Scientist: The target is large ribosomal subunit protein bL21c from Guillardia theta: MKYAIIEASGKQFWVEPGRFYDFNSLNVEPGDKIALTRVLLINDNGNITVGKPCLDNVKVEATVLGHLRGQKVTVYKMQPKKKTRKKQGHRTNLTRLLIDNIIN

The starting nanobody is: ELQLVESGGGLVQAGGSLTVSCAASGRTFDIVLMGWSRQAPGKERELVAGIFRGVTKKYADTVKGRFTISRDNAKNTLYLQMNSLKPEDTAMYYCAAVLLVGVTTAKEYWGQGTQVTVSG

Predicted starting complex, target first:
Amino acid sequence: MKYAIIEASGKQFWVEPGRFYDFNSLNVEPGDKIALTRVLLINDNGNITVGKPCLDNVKVEATVLGHLRGQKVTVYKMQPKKKTRKKQGHRTNLTRLLIDNIIN
Amino acid sequence: ELQLVESGGGLVQAGGSLTVSCAASGRTFDIVLMGWSRQAPGKERELVAGIFRGVTKKYADTVKGRFTISRDNAKNTLYLQMNSLKPEDTAMYYCAAVLLVGVTTAKEYWGQGTQVTVSG
């Protein structure tokens, strides 16, 4: 069994090759191939290595599958005005990534 | 040395619920990962659920929505709440922990297991 624990956008993901996961929105297009380099832990068939905080020569290759609808949030009524418009101008969608391989 | 002791297994009817526990003792300060695996007779051991540094959780597809993993760091105890149990959940349930033993080197420890049998 091969898996990794990675960090992206302040969140941690326990990932396996051949599966897809939904990350906070990335500026990428469907079909793009990307590398996730903040790898905190790998398990390579029982050989477990832990980063401090990240492993230096490990990366996770992924293919962008697409973007998903973000959570719809009405923030104007519950927050100070000075920051509400800035959050309204950002896309809060998710980006679905297929994990292709863990390269170590 | 780290020791892991599972408890809470037993016989339960299909559709029922059960909580299994894993008490960790000894060298517990450097545990980075804990989880539950299960093995049914004649099958390979499979990961059921895991928790990384008390925060990041993973579940096998076959248990998502029915099982919940949690860890009480103060008691060094890992829990698995199992709801809506099915006969195919029948297995020996093993607690595992990954302990940091060097700068980047870790070792995996296993408990003796606790039997869960779902009838019905």
């Amino acid at each position: 069994m091969k898996y990794a624990i990675i960090e992206a956008s302040g969140k941690q993901f326990w990932v396996e090759p051949g599966r897809f996961y939904d990350f906070n929105s990335l500026n990428v297009e469907p079909g793009d191939k990307i590398a996730l380099t903040r790898v905190l832990l790998i398990n390579d068939n029982g050989n477990i290595t832990v980063g401090k905080p990240c492993l230096d020569n490990v990366k996770v290759e992924a293919t962008v599958l697409g973007h998903l609808r973000g959570q719809k949030v009405t923030v104007y009524k519950m927050q100070p005005k000075k920051k509400t418009r800035k959050k309204q101008g950002h896309r809060t969608n998710l980006t679905r990534l297929l994990i292709d391989n863990i390269i170590n | 040395e780290l020791q892991l002791v599972e408890s809470g297994g037993g016989l339960v009817q299909a559709g029922g619920s059960l909580t299994v526990s894993c008490a960790a003792s000894g060298r517990t300060f450097d545990i980075v990962l804990m989880g539950w695996s299960r093995q049914a007779p004649g099958k390979e051991r499979e990961l059921v659920a895991g928790i990384f540094r008390g925060v990041t959780k993973k579940y096998a597809d076959t248990v998502k929505g029915r099982f919940t993993i949690s860890r009480d760091n103060a008691k060094n105890t890992l829990y698995l709440q199992m709801n809506s149990l099915k006969p195919e959940d029948t297995a020996m349930y093993y607690c595992a922990a990954v302990l940091l033993v060097g700068v980047t080197t870790a070792k995996e420890y296993w408990g003796q297991g606790t039997q869960v049998t779902v009838s019905g």

Colleague: All structures and mutation effects here are inferred from a model's predictions, not measured.

Scientist: Numbering each chain sequentially, what does K58R in the binder's CDR2 do?

Colleague: It scores about level with the parent sequence and is not kept. The positive charge remains, and the model cannot place either version reliably on the target.

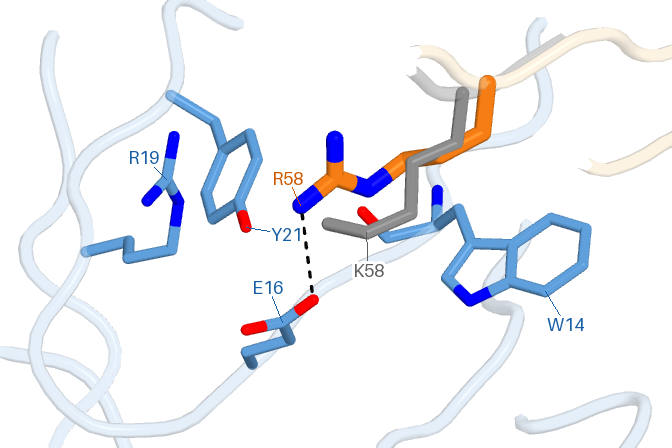
K58R, with the old side chain gray, the new one orange, and target Trp14, Glu16, Arg19 and Tyr21 blue. Only one of the repeated predictions is pictured each time, with dashes for its possible hydrogen bonds; the text counts only contacts that most of the models share.

Scientist: What about M34W in CDR1, F52H in CDR2 and A106G in CDR3?

Colleague: Computed binding goes down. With no dependable pose, the loss cannot be traced to any one mutation.

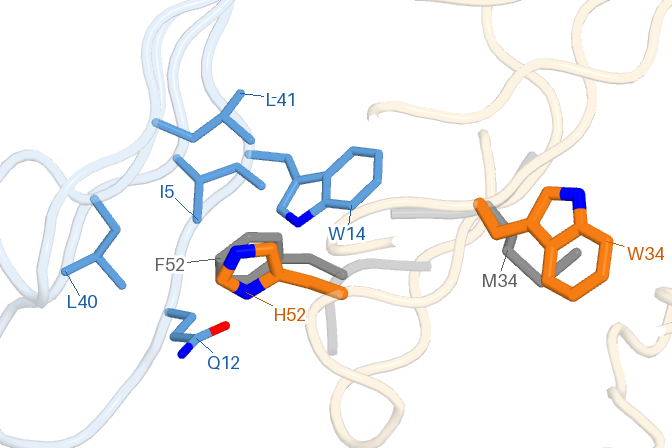
F52H and M34W, with target Ile5, Gln12 and Trp14.

Scientist: And V32A, F52L and T104I, again one per CDR?

Colleague: That variant comes out behind in the prediction. Two hydrophobic side chains shrink and a hydroxyl disappears, but the placement is too uncertain to explain the result.

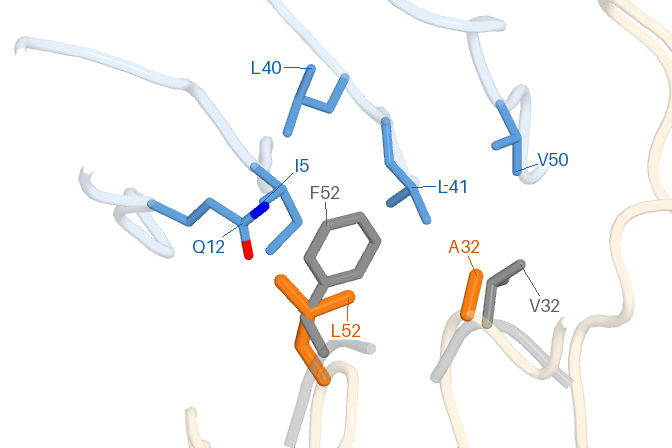
F52L and V32A, with target Leu40, Leu41 and Val50.

Scientist: Suppose CDR3 takes L100I, V103H and T104Q.

Colleague: Computed binding hardly moves. The loop becomes more polar without finding a convincing site.

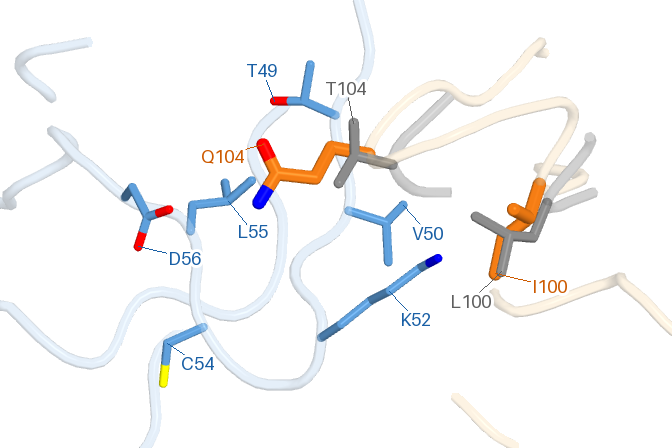
T104Q and L100I, with target Thr49, Val50 and Lys52.

Scientist: How does L33E in CDR1 fare with R53I and T56I in CDR2?

Colleague: It scores below the parent sequence. The binder becomes more negative, but there are no trustworthy contacts to interpret.

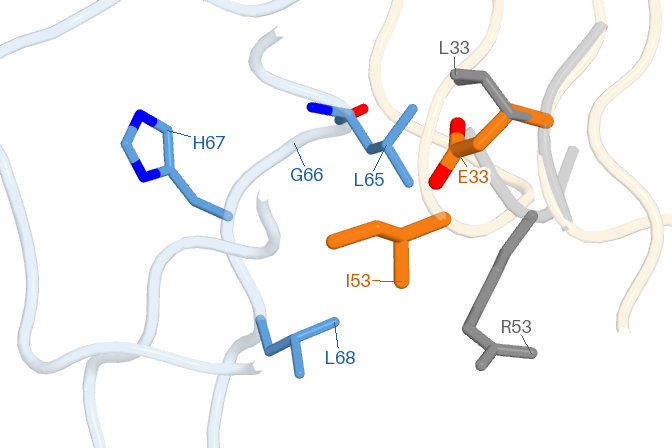
L33E and R53I, with the old binder laid onto the new pose and target Leu65 through Leu68.

Scientist: What does M34W do alone?

Colleague: It comes out about even, still without a reliable pose. The larger CDR1 side chain therefore seems insufficient by itself to explain the second trial's loss.

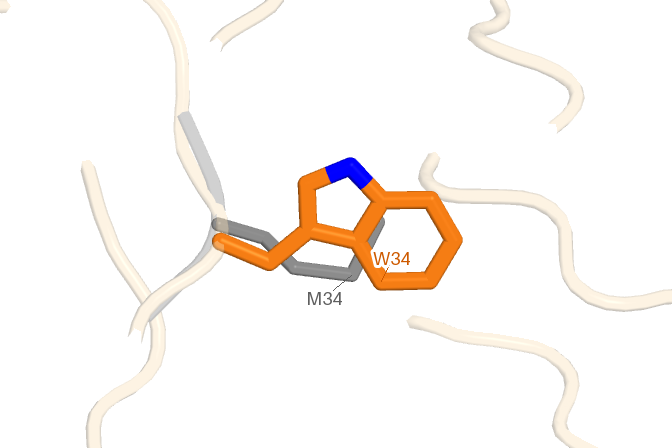
M34W, with no target residue close enough to draw.

Scientist: And V103E in CDR3?

Colleague: The prediction is essentially unchanged. The added charge leaves the placement unresolved, and the starting design remains the parent sequence.

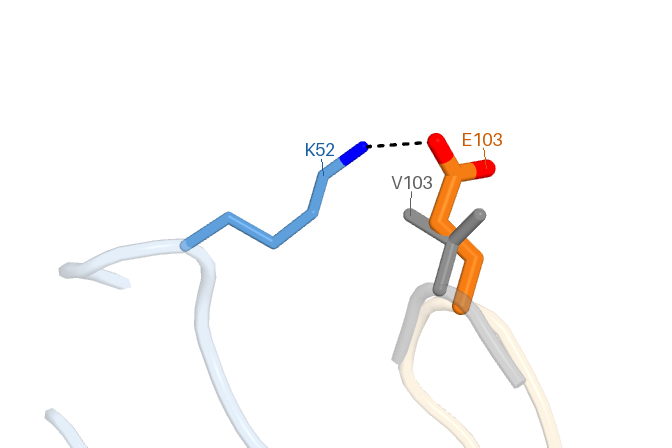
V103E, with target Lys52.

Scientist: What happens with F52W and K58M in CDR2, plus L100I in CDR3?

Colleague: This variant is far more likely to bind, by the model, and becomes the parent sequence. A defined pose appears, with binder Trp52 against target Ile5, Gln12, Leu40 and Leu41, and binder Met58 against target Ile5, Gln12, Phe13 and Trp14. Binder Ile100 makes no consistent contact. This largely hydrophobic patch plausibly suits methionine better than charged lysine or arginine, though the trial isolates no single mutation.

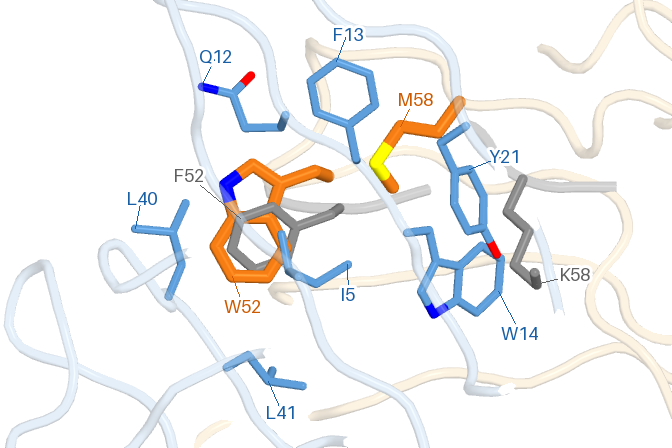
F52W and K58M, with target Ile5, Gln12, Phe13, Trp14, Leu40 and Leu41.

Scientist: Next, G35Q in CDR1 with G50F and R53V in CDR2?

Colleague: Computed binding goes down sharply, and the pose becomes uncertain again. In the parent sequence, both glycines just graze target Trp14, while binder Arg53 brushes target Val50. Large side chains replacing the glycines may crowd the interface.

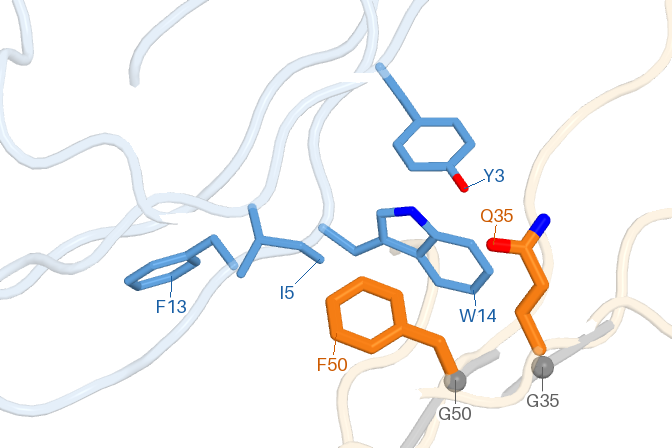
G50F and G35Q laid onto the earlier design's pose, with target Tyr3, Ile5, Phe13 and Trp14.

Scientist: What about W52F and M58L in CDR2, with V103E in CDR3?

Colleague: They score about level and are not kept. Binder Phe52 meets the same residues as tryptophan, and Leu58 retains methionine's partners except target Phe13. Binder position 103 trades packing against target Lys52 for a backbone hydrogen bond, while some contacts elsewhere change. Tryptophan thus looks dispensable, which hints that replacing binder Lys58 matters more.

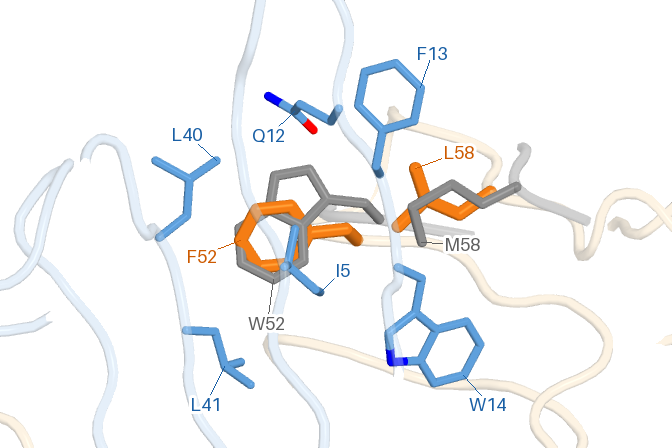
W52F and M58L, with target Ile5, Gln12, Phe13 and Trp14.

Scientist: And E108I alone, in CDR3?

Colleague: It comes out far behind in the prediction. Binder Glu108 hydrogen-bonds to target Tyr3 and Asn43 and rests against Ile48, whereas isoleucine keeps only the packing. Binder Leu33 also loses target Tyr3 and Trp14, and binder Glu46 loses its salt bridge to target Arg19. This spot apparently needs a hydrogen-bonding side chain.

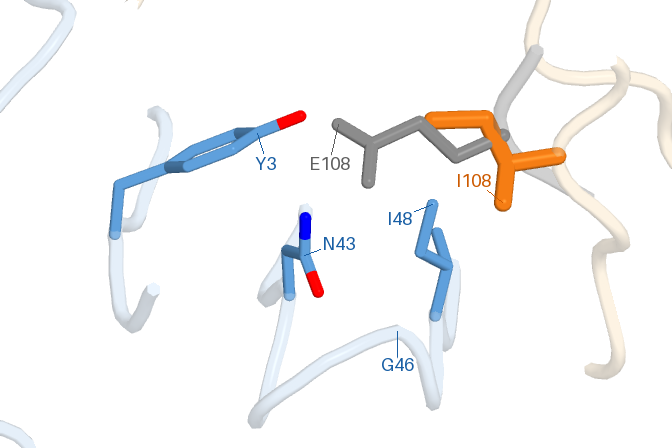
E108I, with target Tyr3, Asn43 and Ile48.

Scientist: How do V32N, T56P and V98A fare, one in each CDR?

Colleague: They score far below the parent sequence. Binder Asn32 loses valine's light touch on target Leu41, and binder Pro56 loses threonine's hydrogen bond and packing with target Gln12. Binder Ala98 still meets target Ile48. Proline's rigidity and missing hydroxyl may contribute, but the whole pose shifts, so blame is hard to assign.

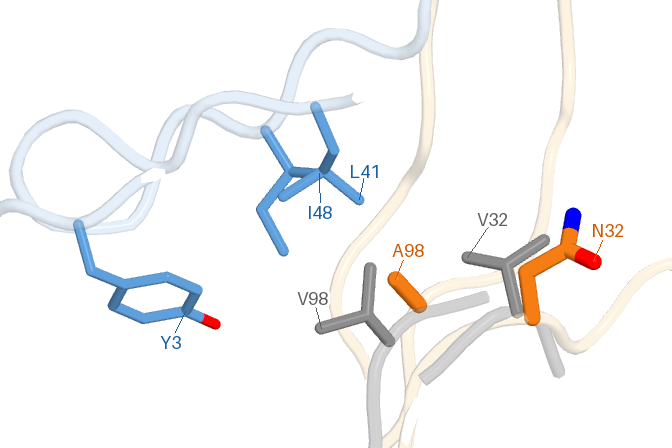
V98A and V32N, with target Tyr3, Leu41 and Ile48.

Scientist: What of G50A in CDR2, with V98T and T104L in CDR3?

Colleague: Computed binding holds about steady, so the parent sequence stays. Binder Ala50 now sits against target Trp14, and binder Thr98 retains target Ile48. Binder Leu104 keeps the backbone bond to target Val50 and adds packing against Gly51 and Lys52. Contacts lost by binder framework residues Glu46 and Leu47 may offset these gains.

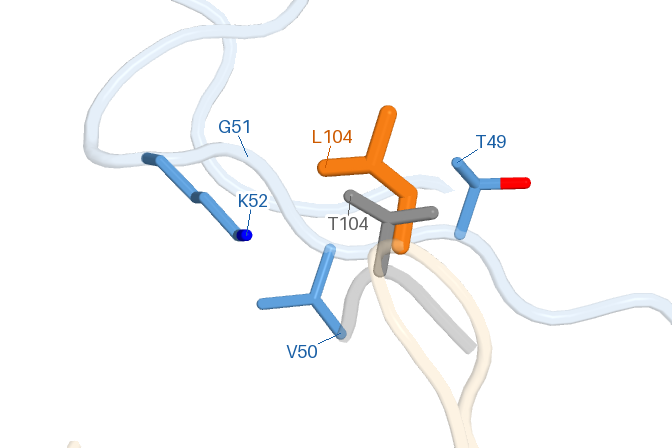
T104L, with target Val50, Gly51 and Lys52.

Scientist: And M58F in CDR2, with T104L and E108S in CDR3?

Colleague: That combination is less likely to bind, by the model. Binder Phe58 keeps methionine's partners, and Leu104 adds contact with target Gly51. Binder Ser108, however, loses the hydrogen bonds to target Tyr3 and Asn43 and scarcely reaches Ile48. Given E108I, the short serine is the likeliest cause, although contacts elsewhere also disappear.

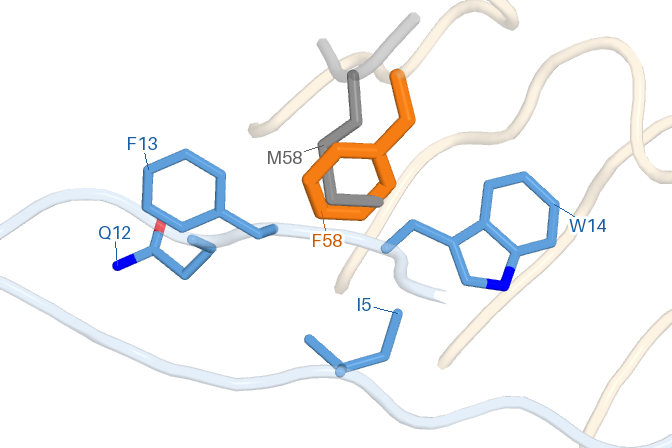
M58F, with target Ile5, Gln12, Phe13 and Trp14.

Scientist: What does A106G in CDR3 do by itself?

Colleague: Computed binding goes up, and the mutation joins the parent sequence. Glycine keeps the backbone-to-backbone hydrogen bond with target Ile48 but gives up alanine's packing there. The contacts do not explain the gain, though a more flexible backbone might pair more comfortably with that target strand.

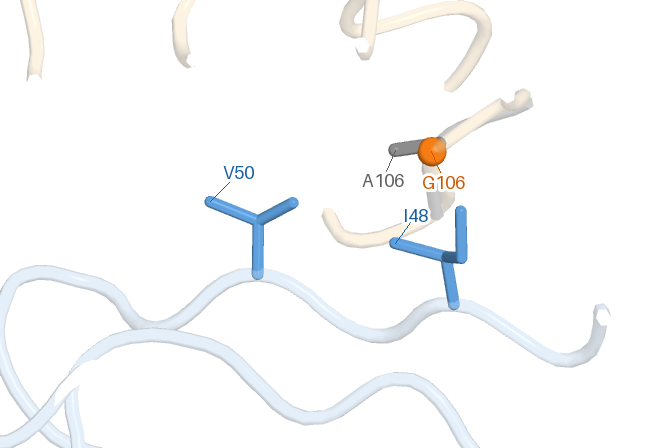
A106G, with target Ile48 and Val50.

Scientist: And T104F, in the same loop?

Colleague: It scores below the new parent sequence. Phenylalanine preserves the backbone bond to target Val50 and the packing against Lys52, and adds Gly51. No lost contact accounts for the drop, but the ring may be awkward to accommodate.

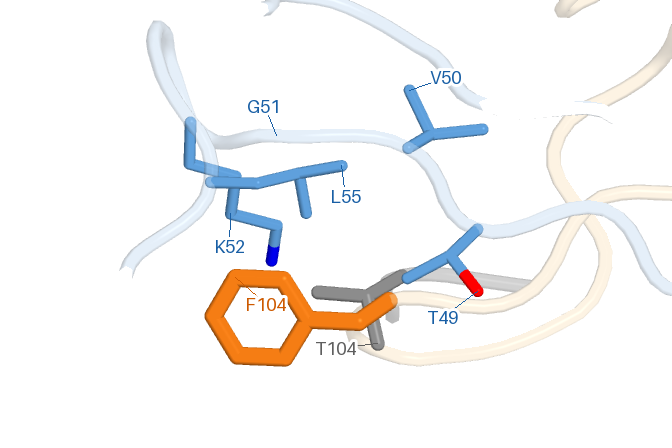
T104F, with target Val50, Gly51 and Lys52.

Scientist: What about W52H in CDR2, with I100L and T104A in CDR3?

Colleague: They come out ahead in the prediction, and all are kept. Binder His52 still lies against target Ile5 and Leu40, loses Leu41, and hydrogen-bonds to Gln12, which loses its bond to binder Thr56. The restored binder Leu100 reaches target Val50, where isoleucine has no lasting contact. Binder Ala104 keeps the backbone bond to target Val50 but no longer leans on Lys52. Either new contact could help, but their effects cannot be separated.

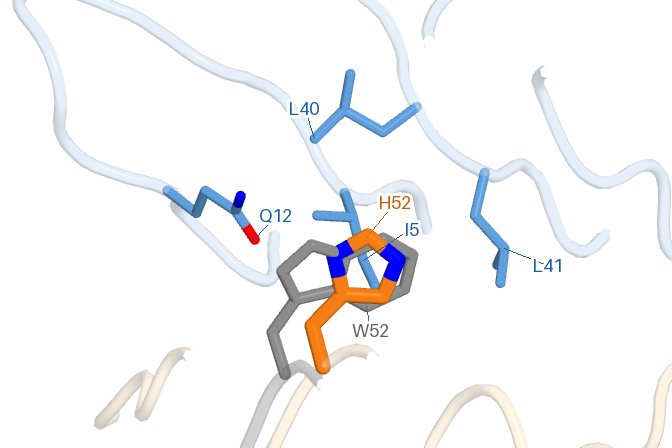
W52H, with target Ile5, Gln12, Leu40 and Leu41.

Scientist: Which design is best overall?

Colleague: That one, which differs from the start by F52H, K58M, T104A and A106G. It scores far above the start, with moderate confidence in its predicted interface. Its sequence is: ELQLVESGGGLVQAGGSLTVSCAASGRTFDIVLMGWSRQAPGKERELVAGIHRGVTKMYADTVKGRFTISRDNAKNTLYLQMNSLKPEDTAMYYCAAVLLVGVATGKEYWGQGTQVTVSG

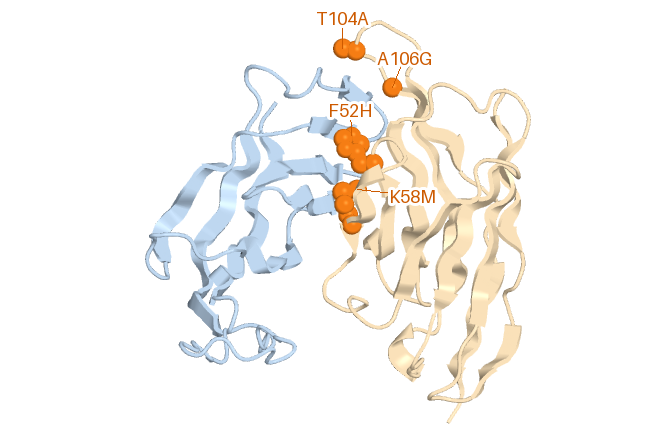
The final complex, with the target pale blue, the binder pale orange and side chains that differ from the start as orange spheres.

Scientist: So what does this target want from a binder?

Colleague: The predictions favor covering the target's hydrophobic patch around Ile5, Trp14 and Leu40. That means a nonpolar side chain such as methionine or leucine at binder position 58 and a ring at 52, supported by binder Leu33 and Leu47. Histidine at 52 can also bond to target Gln12.

They also favor CDR3 pairing its backbone with target Ile48 and Val50, using glycine at binder position 106 and, in the best design, alanine at 104. Binder Glu108, reaching target Tyr3 and Asn43, is the clearest side chain to preserve. The predictions argue against losing its hydrogen bonds or putting phenylalanine at 104. More tentatively, they disfavor positive charge at 58, proline at 56, and bulky replacements for binder Gly35 and Gly50.